Designing a minibinder against a Streptomyces DUF3710 domain

This site mixes greasy and polar chemistry. Aliphatic and aromatic side chains lie among glutamines and arginines on a surface of strands, helices and loops, so a binder has to cover the nonpolar parts without stranding polar groups that give up their water. The target is a DUF3710 domain-containing protein from Streptomyces, possibly a single domain of it, and the binder has 66 residues. Nothing here is measured: structures and binding effects are all computational predictions.

Target sequence: MVSLVDLGGLLVPTGPGVKMELMTSRDGSLAAVTVIRGRTAIQLQAFRVLPDTSWATVREQLARSIRRHGGSVEERVGRAGAELQAVVRIQGPPGKDRQTVRVLGSDGPGRLLRGFVTGVGAAPDSEEEWPYDTFQGTVVRTSSAPRRTDTLIVLRPPQQGA

Starting binder: MEGKKRIPVEFKKDKNGNPYIKLTIYSYEDALKDNSLSSEFFLVFLLLDQLNPELSAFSDFFDDDR

Folding the sequences together gives this model.
């Protein structure tokens, strides 16, 4: 049985063997959740977006940035729609200076959910379904449209004792 | 508040097989000092965030040269 963890701005699926890590920005805001199972991770973030911002425009900008910084990227259609399959350059020792990633995105009314996938489940031929299950099962919870710019939807810790 | 936070709720699997979750807060600074598997994921995700600056959640970890 899969349940949802309520993080305020996101309701996130969980299941056996899952670890969640909440990621702070410097101002102490909870900016993202990283869901880890085995040797695969997906990081989820959601944004309230202006009408000009869509997954298509964000995806294209990110692909261009990856290539500009020495990576490689392929656009493809996966289980959650259009996605990026990429290898990015990172700082690290020889043999660990590249990482395979997959980037997922989904448009909603005035909002965008973005998922960064890495680890063994990000491999182009991976059969791991749980990152897609997690992404597609995540609910973005906000009714407010952004007023002037695209805005991160901030998270909160789950309430204890429920 | 600033810096590292630790969430008191941990979700794991109990002895009866019921799922529960381990929640941990990572600061960017601690991840840069650590060689754990979680730190490797965090560094990749921070890089990807930096490559998408119009939708960055962590731009305040870097000055304006990112």
């Amino acid at each position: 049985m899969v349940s949802l963890v309520d993080l305020g701005g996101l309701l996130v699926p969980t299941g056996p063997g899952v670890k969640m890590e909440l990621m702070t920005s410097r101002d102490g805001s909870l900016a993202a959740v990283t869901v880890i199972r085995g040797r695969t991770a997906i990081q989820l973030q959601a944004f309230r977006v202006l009408p000009d911002t869509s997954w298509a425009t964000v995806r294209e900008q990110l692909a261009r940035s990856i290539r500009r910084h020495g990576g490689s990227v392929e656009e493809r259609v996966g289980r959650a729609g259009a996605e990026l399959q990429a290898v990015v350059r990172i700082q690290g020792p020889p043999g660990k200076d590249r990482q395979t990633v997959r980037v997922l995105g989904s448009d909603g009314p005035g909002r965008l959910l973005r998922g960064f996938v890495t680890g063994v489940g990000a491999a182009p031929d991976s059969e791991e379904e749980w990152p897609y299950d997690t992404f597609q099962g995540t609910v973005v919870r906000t009714s407010s449209a952004p007023r002037r710019t695209d805005t991160l939807i901030v998270l909160r810790p789950p309430q204890q004792g429920a | 508040m600033e810096g590292k936070k630790r969430i008191p709720v941990e979700f794991k699997k109990d002895k009866n097989g019921n799922p529960y979750i381990k929640l941990t807060i990572y600061s960017y600074e601690d991840a840069l000092k650590d060689n754990s598997l979680s730190s490797e994921f965090f560094l990749v995700f921070l890089l990807l965030d930096q490559l998408n600056p119009e939708l960055s959640a962590f731009s305040d970890f870097f000055d304006d040269d990112r």

Each variant is made from the reference, meaning the best design so far, and compared with it. Changes are always in the binder.

The first variant combines Val44Gly and Leu47Asp in the binder's second helix. Val44 rests against target Gln99 and Thr118, and Leu47 against target Val88 and Ile90. This binder is a weaker predicted hit than the reference. It cannot be placed reliably on the target. Glycine removes a side chain and loosens helices, while aspartate brings charge to a greasy patch, so either could be responsible.

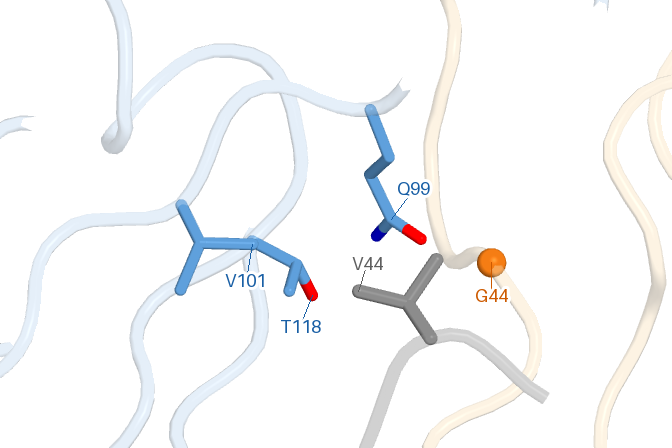
Val44Gly near target Gln99, Val101 and Thr118, with the old side chain gray, the new one orange and target residues blue. Here and below, any dashes link polar atoms that lie close in one sampled model; the text goes by what most predictions agree on, which may be fewer bonds.

Asp60Ser replaces a loop carboxylate lying near the like charge of target Asp27. Against the target, it makes for an essentially unchanged binder in the prediction. Serine only grazes target Arg26. The repulsion it removes is probably minor, perhaps because water screens it.

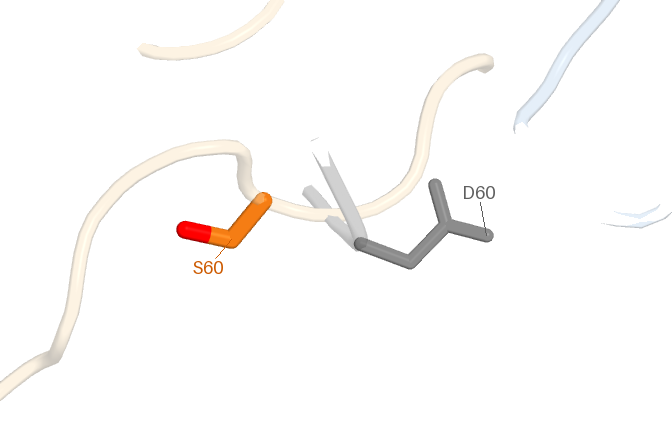
Asp60Ser, with the old binder laid onto the new pose and no target residue near enough to draw.

Leu51Asn alters a residue of the second helix that touches target Ser65, Ile66 and His69, with its backbone hydrogen-bonded to that serine. The computed outcome is a less stable complex. No dependable pose emerges. Asparagine is close to leucine in size but polar, which suggests that this target helix needs a nonpolar partner.

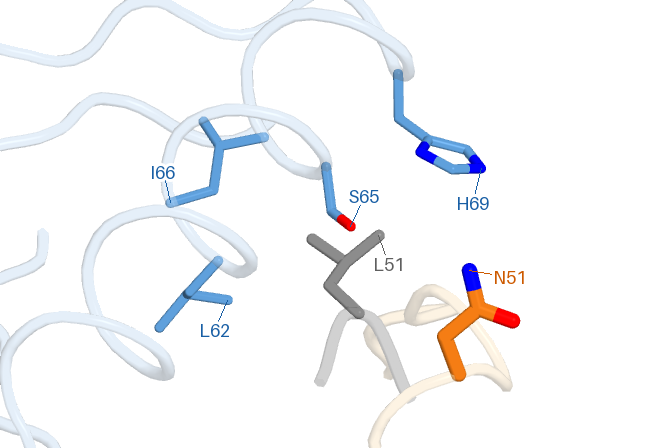
Leu51Asn laid onto the earlier pose, beside target Leu62, Ser65, Ile66 and His69.

Asp60Ser returns together with Phe61Tyr. Asp60 sits near target Asp27, while Phe61 leans on target Arg26 and hydrogen-bonds to it through the backbone. The binder with both is a comparable predicted hit to the reference. Ser60 and Tyr61 both reach the arginine, although the hydrogen bond is gone. This loop appears tolerant of modest changes.

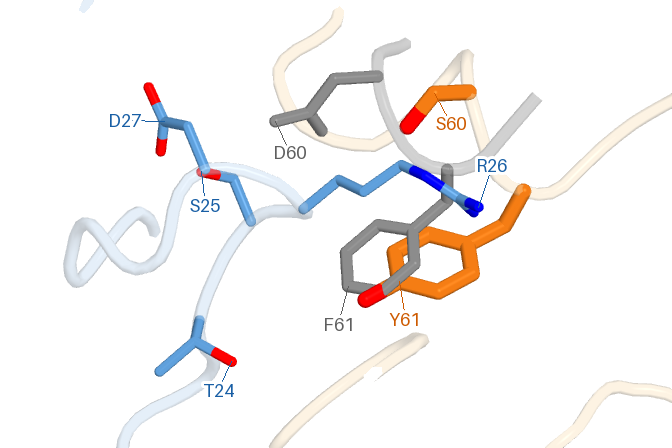
Phe61Tyr and Asp60Ser with target Thr24, Ser25, Arg26 and Asp27.

The next variant pairs Tyr26Phe with Phe61Tyr. Tyr26, in the binder's second strand, touches target Glu21 and Met23 and pairs backbones with target Leu22, while Phe61 meets target Arg26. The pair makes for a binder predicted to be about as good. Phe26 loses Glu21 but adds backbone pairing with target Thr24. Tyr61 hydrogen-bonds to that threonine's backbone and lies against target Ser25 and Arg26, while binder Leu51 loses its packing with target Ser65. Gains and losses may cancel.

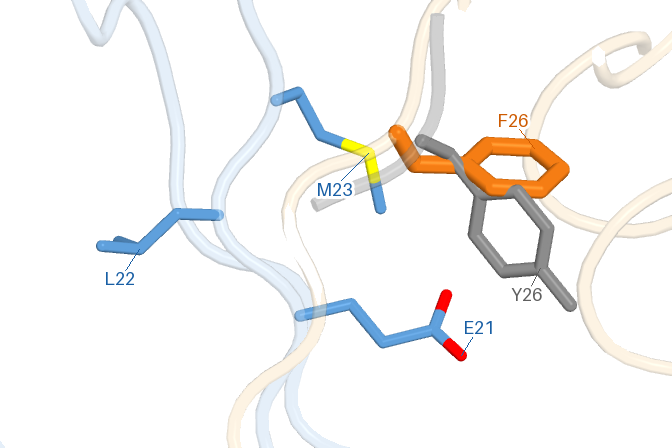
Tyr26Phe with target Glu21, Leu22 and Met23.

Phe42Trp enlarges a helix ring that contacts target Met23, and Ala57Thr adds a hydroxyl to a loop residue beside target Leu152. Together they leave the modelled complex about as stable. Both contacts persist and Thr57 hydrogen-bonds to target Gln45, but binder Phe61 loses its bond to target Arg26. Both positions seem to have room to spare.

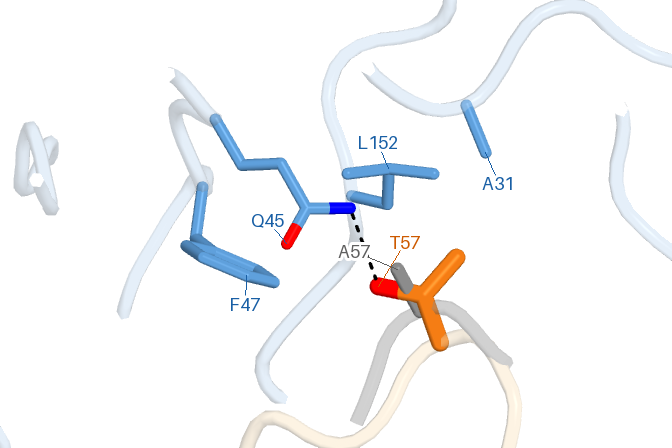
Ala57Thr with target Ala31, Gln45, Phe47 and Leu152.

Leu37Asn and Asp49Tyr both fall in the second helix, where Leu37 lies against target Arg39 and Asp49 forms a salt bridge with target Arg114. This binder is a weaker predicted hit. Its position on the target is uncertain. Tyrosine cannot keep the salt bridge and may crowd a polar spot, but losing the leucine could also matter.

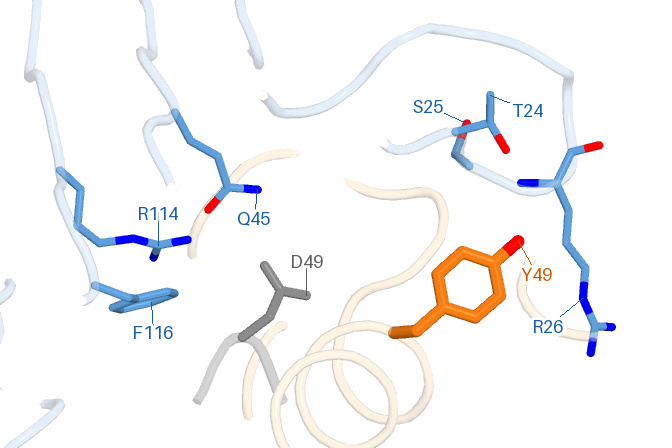
Asp49Tyr laid onto the earlier pose, with target Thr24, Ser25, Arg26, Gln45, Arg114 and Phe116.

Lys22Trp and Thr24Tyr put aromatics on the second strand. Both original residues pair backbones with target Met20, and Thr24 also with target Leu22. Against the target, the changes make for a similar binder by prediction. The pairing survives and extends to target Val18, Tyr24 meets target Lys19 and Glu21, and binder Tyr20 reaches target Gly15. Binder Asn52 and Phe61 lose hydrogen bonds to target Arg114 and Arg26, respectively. Backbone pairing probably depends little on these side chains.

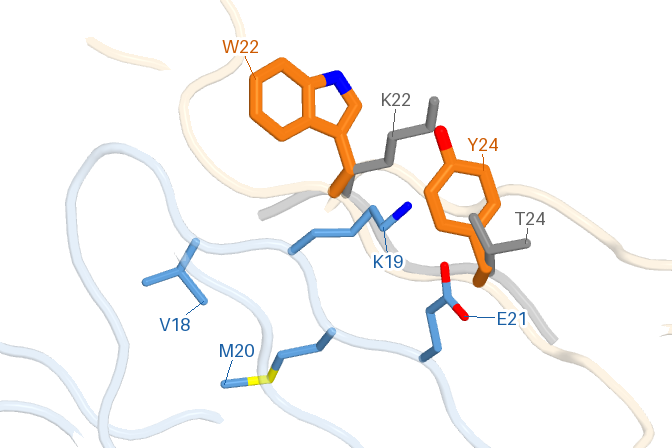
Thr24Tyr and Lys22Trp with target Val18, Lys19, Met20 and Glu21.

Gly3Leu changes a loop residue with no lasting contact, and Phe41Leu shrinks a helix ring lying among target Ile36, Arg39, Thr40, Ala41 and Thr118. The predicted outcome is a destabilized complex. No trustworthy arrangement is found. Leucine may underfill the ring's space, although an effect of replacing the flexible glycine cannot be excluded.

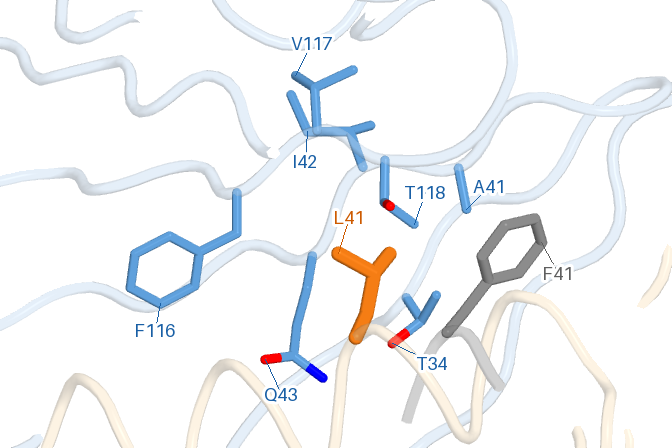
Phe41Leu with target Thr34, Ala41, Ile42, Gln43, Phe116, Val117 and Thr118.

Phe45Met and Leu48Phe alter the middle of the second helix. Phe45 covers target Thr34, Ala41 to Gln43 and Phe116 to Thr118, and Leu48 touches target Val101 and Phe116. The binder carrying them is a weaker predicted hit. It finds no convincing placement. Both replacements are nonpolar, so shape is the likely problem at one or both positions.

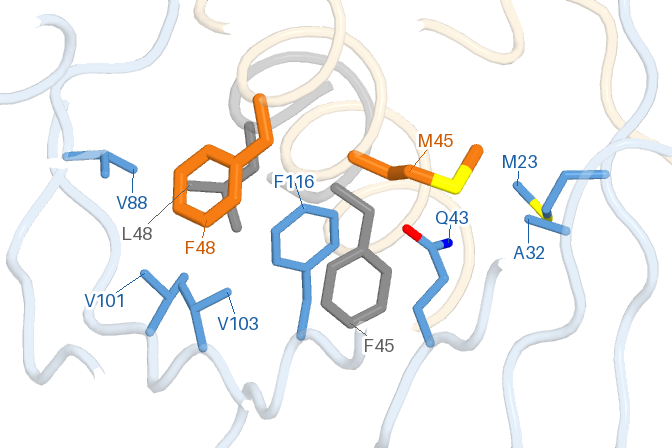
Phe45Met and Leu48Phe with target Met23, Ala32, Gln43, Val88, Val101, Val103 and Phe116.

Tyr20Asp changes a strand residue without a regular partner, and Glu54Tyr a loop residue that brushes target Gln61. They make for a binder expected to perform much like the reference. Asp20 skims target Val18 and Tyr54 has no consistent contact, while binder Leu51 loses packing with target Ser65 and binder Phe61 its bond to target Arg26. Both changed positions appear peripheral.

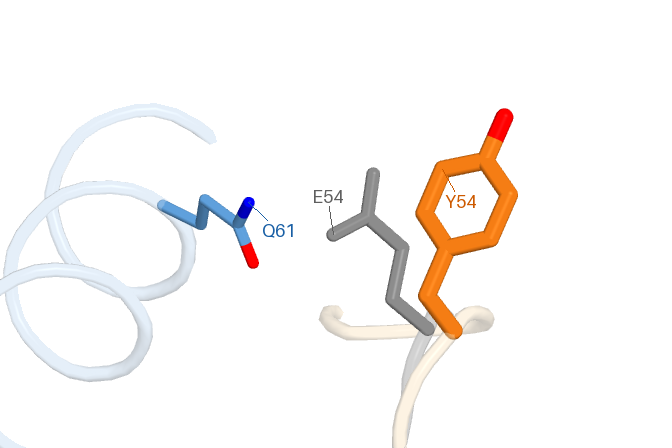
Glu54Tyr beside target Gln61.

Asp30Glu lengthens a residue in the first helix that has no persistent contact, and Ala57Ile enlarges the loop residue next to target Leu152. The outcome is a large predicted stabilization, and this variant becomes the reference. Glu30 still has no partner and Ile57 only brushes Leu152, but the pose shifts. Binder Lys4 now meets target Ser25, and binder Lys5 pairs backbones with target Thr24. Binder Leu23 leaves target Met20 and Pro158, and binder Thr24 loses its pairing with that methionine. In effect, the first strand takes over the target's strand edge from the second. That may underlie the gain, but the changed residues' own contacts do not explain it, and neither can be credited alone.

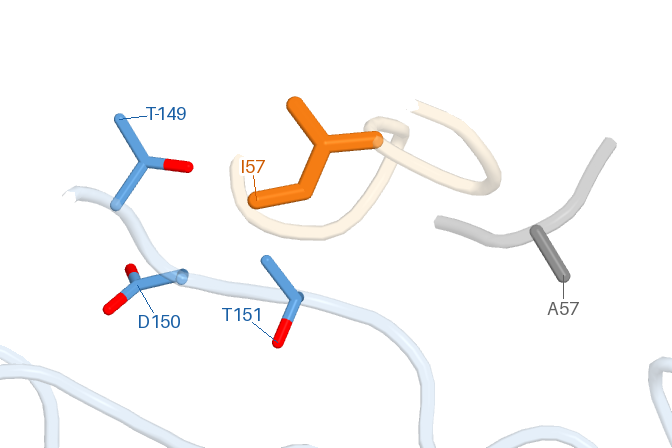
Ala57Ile, with the old binder laid onto the new pose, near target Thr149, Asp150 and Thr151.

In the new pose, Arg6 forms a salt bridge with target Glu21, and Leu55 nestles against target Phe47 and Val58. The binder with Arg6Lys and Leu55Lys is a far weaker predicted hit. It has no reliable pose. Lysine preserves the charge at position 6 but introduces one into a nonpolar contact at 55, making the latter the likelier, though unproven, cause.

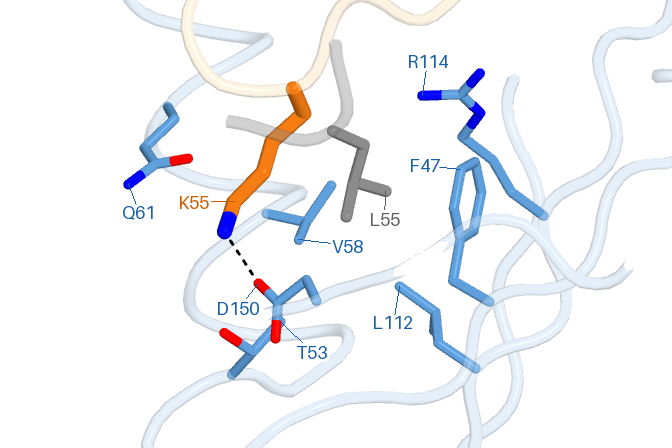
Leu55Lys with target Phe47, Thr53, Val58, Gln61, Leu112, Arg114 and Asp150.

Ile21Val trims a methyl group from a second-strand residue touching target Pro158, Gln159 and Gln160. Against the target, it makes for a better predicted binder and is carried forward. Valine keeps Pro158 and Gln160 but eases away from Gln159. The smaller side chain may sit more comfortably against this loop, though the contacts give no clear explanation.

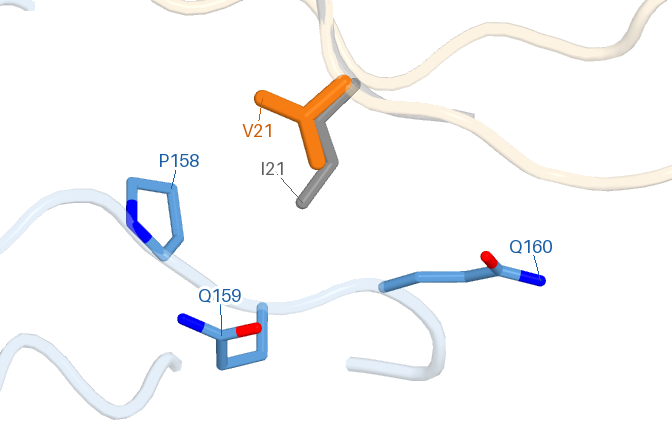
Ile21Val with target Pro158, Gln159 and Gln160.

Leu23Met changes a strand residue resting on target Pro157, and Phe41Ser replaces the ring among target Ile36, Arg39 to Ala41, Thr118 and Gly119. The computed outcome is a greatly destabilized complex. The binder's placement becomes unreliable. Serine would leave the ring's space largely empty, consistent with the Phe41Leu variant, but both variants include a second change.

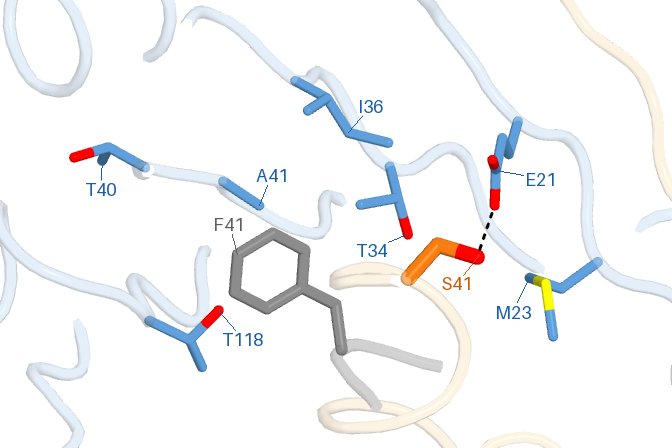
Phe41Ser with target Glu21, Met23, Thr34, Ile36, Thr40, Ala41 and Thr118.

Ile7Leu alters a first-strand residue that touches and pairs backbones with target Leu22, while Leu48Arg replaces the leucine against target Val88, Val101 and Phe116. This binder is a much weaker predicted hit. No credible pose results. Burying arginine among those nonpolar residues is probably costly, and leucine's lower preference for strands could contribute.

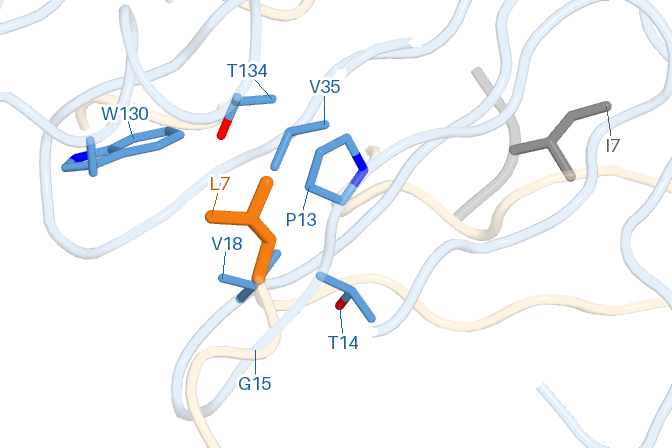
Ile7Leu laid onto the earlier pose, with target Pro13, Thr14, Gly15, Val18, Val35, Trp130 and Thr134.

Lys4Phe changes a loop residue lying along target Ser25 and Arg26, and Asp49Asn neutralizes the salt bridge partner of target Arg114. The pair makes for a better binder in the prediction and becomes the reference. Phe4 keeps the same neighbors, Asn49 hydrogen-bonds to target Gln43, Gln45 and Arg114, and binder Gly3 gains a backbone bond to target Thr24. An amide both donates and accepts hydrogen bonds, which may suit this polar cluster, and phenylalanine removes a positive charge beside an arginine. Either or both could account for the gain.

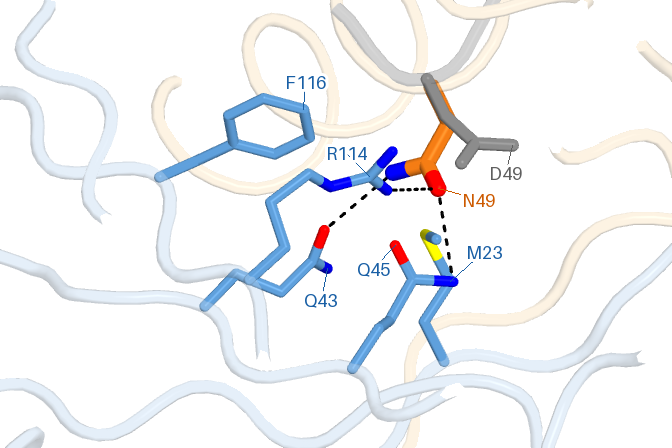
Asp49Asn with target Met23, Gln43, Gln45, Arg114 and Phe116.

Tyr20Asn and Val21Trp change neighbors that now only skim the target, Tyr20 at its Gln160 and Val21 at its Pro158 to Gln160. The predicted outcome is a less stable complex. Asn20 stays marginal, while Trp21 presses on target Val5, Pro158 and Gln160 and hydrogen-bonds to the backbone of target Gln159. However, binder Val9 loses target Met20 and binder Phe11 loses target Pro158. The bulky ring may displace the first strand, although the asparagine's role is not isolated.

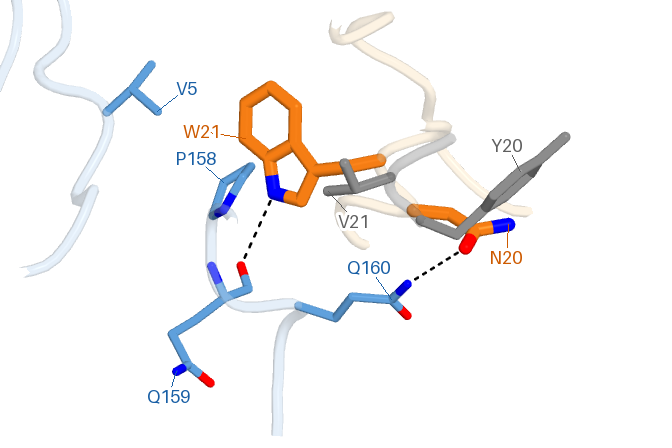
Val21Trp and Tyr20Asn with target Val5, Pro158, Gln159 and Gln160.

The best design overall carries Lys4Phe, Ile21Val, Asp30Glu, Asp49Asn and Ala57Ile. It is predicted to bind far better than the start, with a confidently modelled interface.

Final binder: MEGFKRIPVEFKKDKNGNPYVKLTIYSYEEALKDNSLSSEFFLVFLLLNQLNPELSIFSDFFDDDR

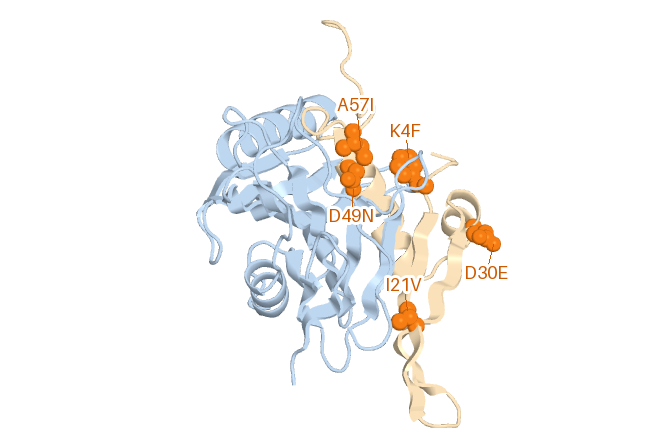
The final complex, with the target pale blue, the binder pale orange and side chains that differ from the start as orange spheres.

The predictions favor a nonpolar helix face laid across the target's strands, together with a binder strand paired along target Met20 to Thr24. On the helix, they favor phenylalanine at binder positions 41 and 45 and leucine at 47, 48 and 51, with another leucine at 55 against target Phe47 and Val58. Only Leu51 is tested alone, so the case for the others rests on paired changes. On the strand, binder Lys5, Ile7 and Val9 supply the backbone pairing, and Arg6 meets target Glu21.

The favored design also has a compact valine at 21, a small neutral amide at 49 facing target Gln43, Gln45 and Arg114, and phenylalanine at 4. Its Glu30 and Ile57 arrive with the largest predicted gain, for reasons that remain unclear. The predictions argue against charged or polar residues at the nonpolar contacts, smaller replacements for the two helix phenylalanines, and bulky rings at 21, 48 or 49. Extra contacts at the margins, as tested in the starting pose, bring little predicted benefit.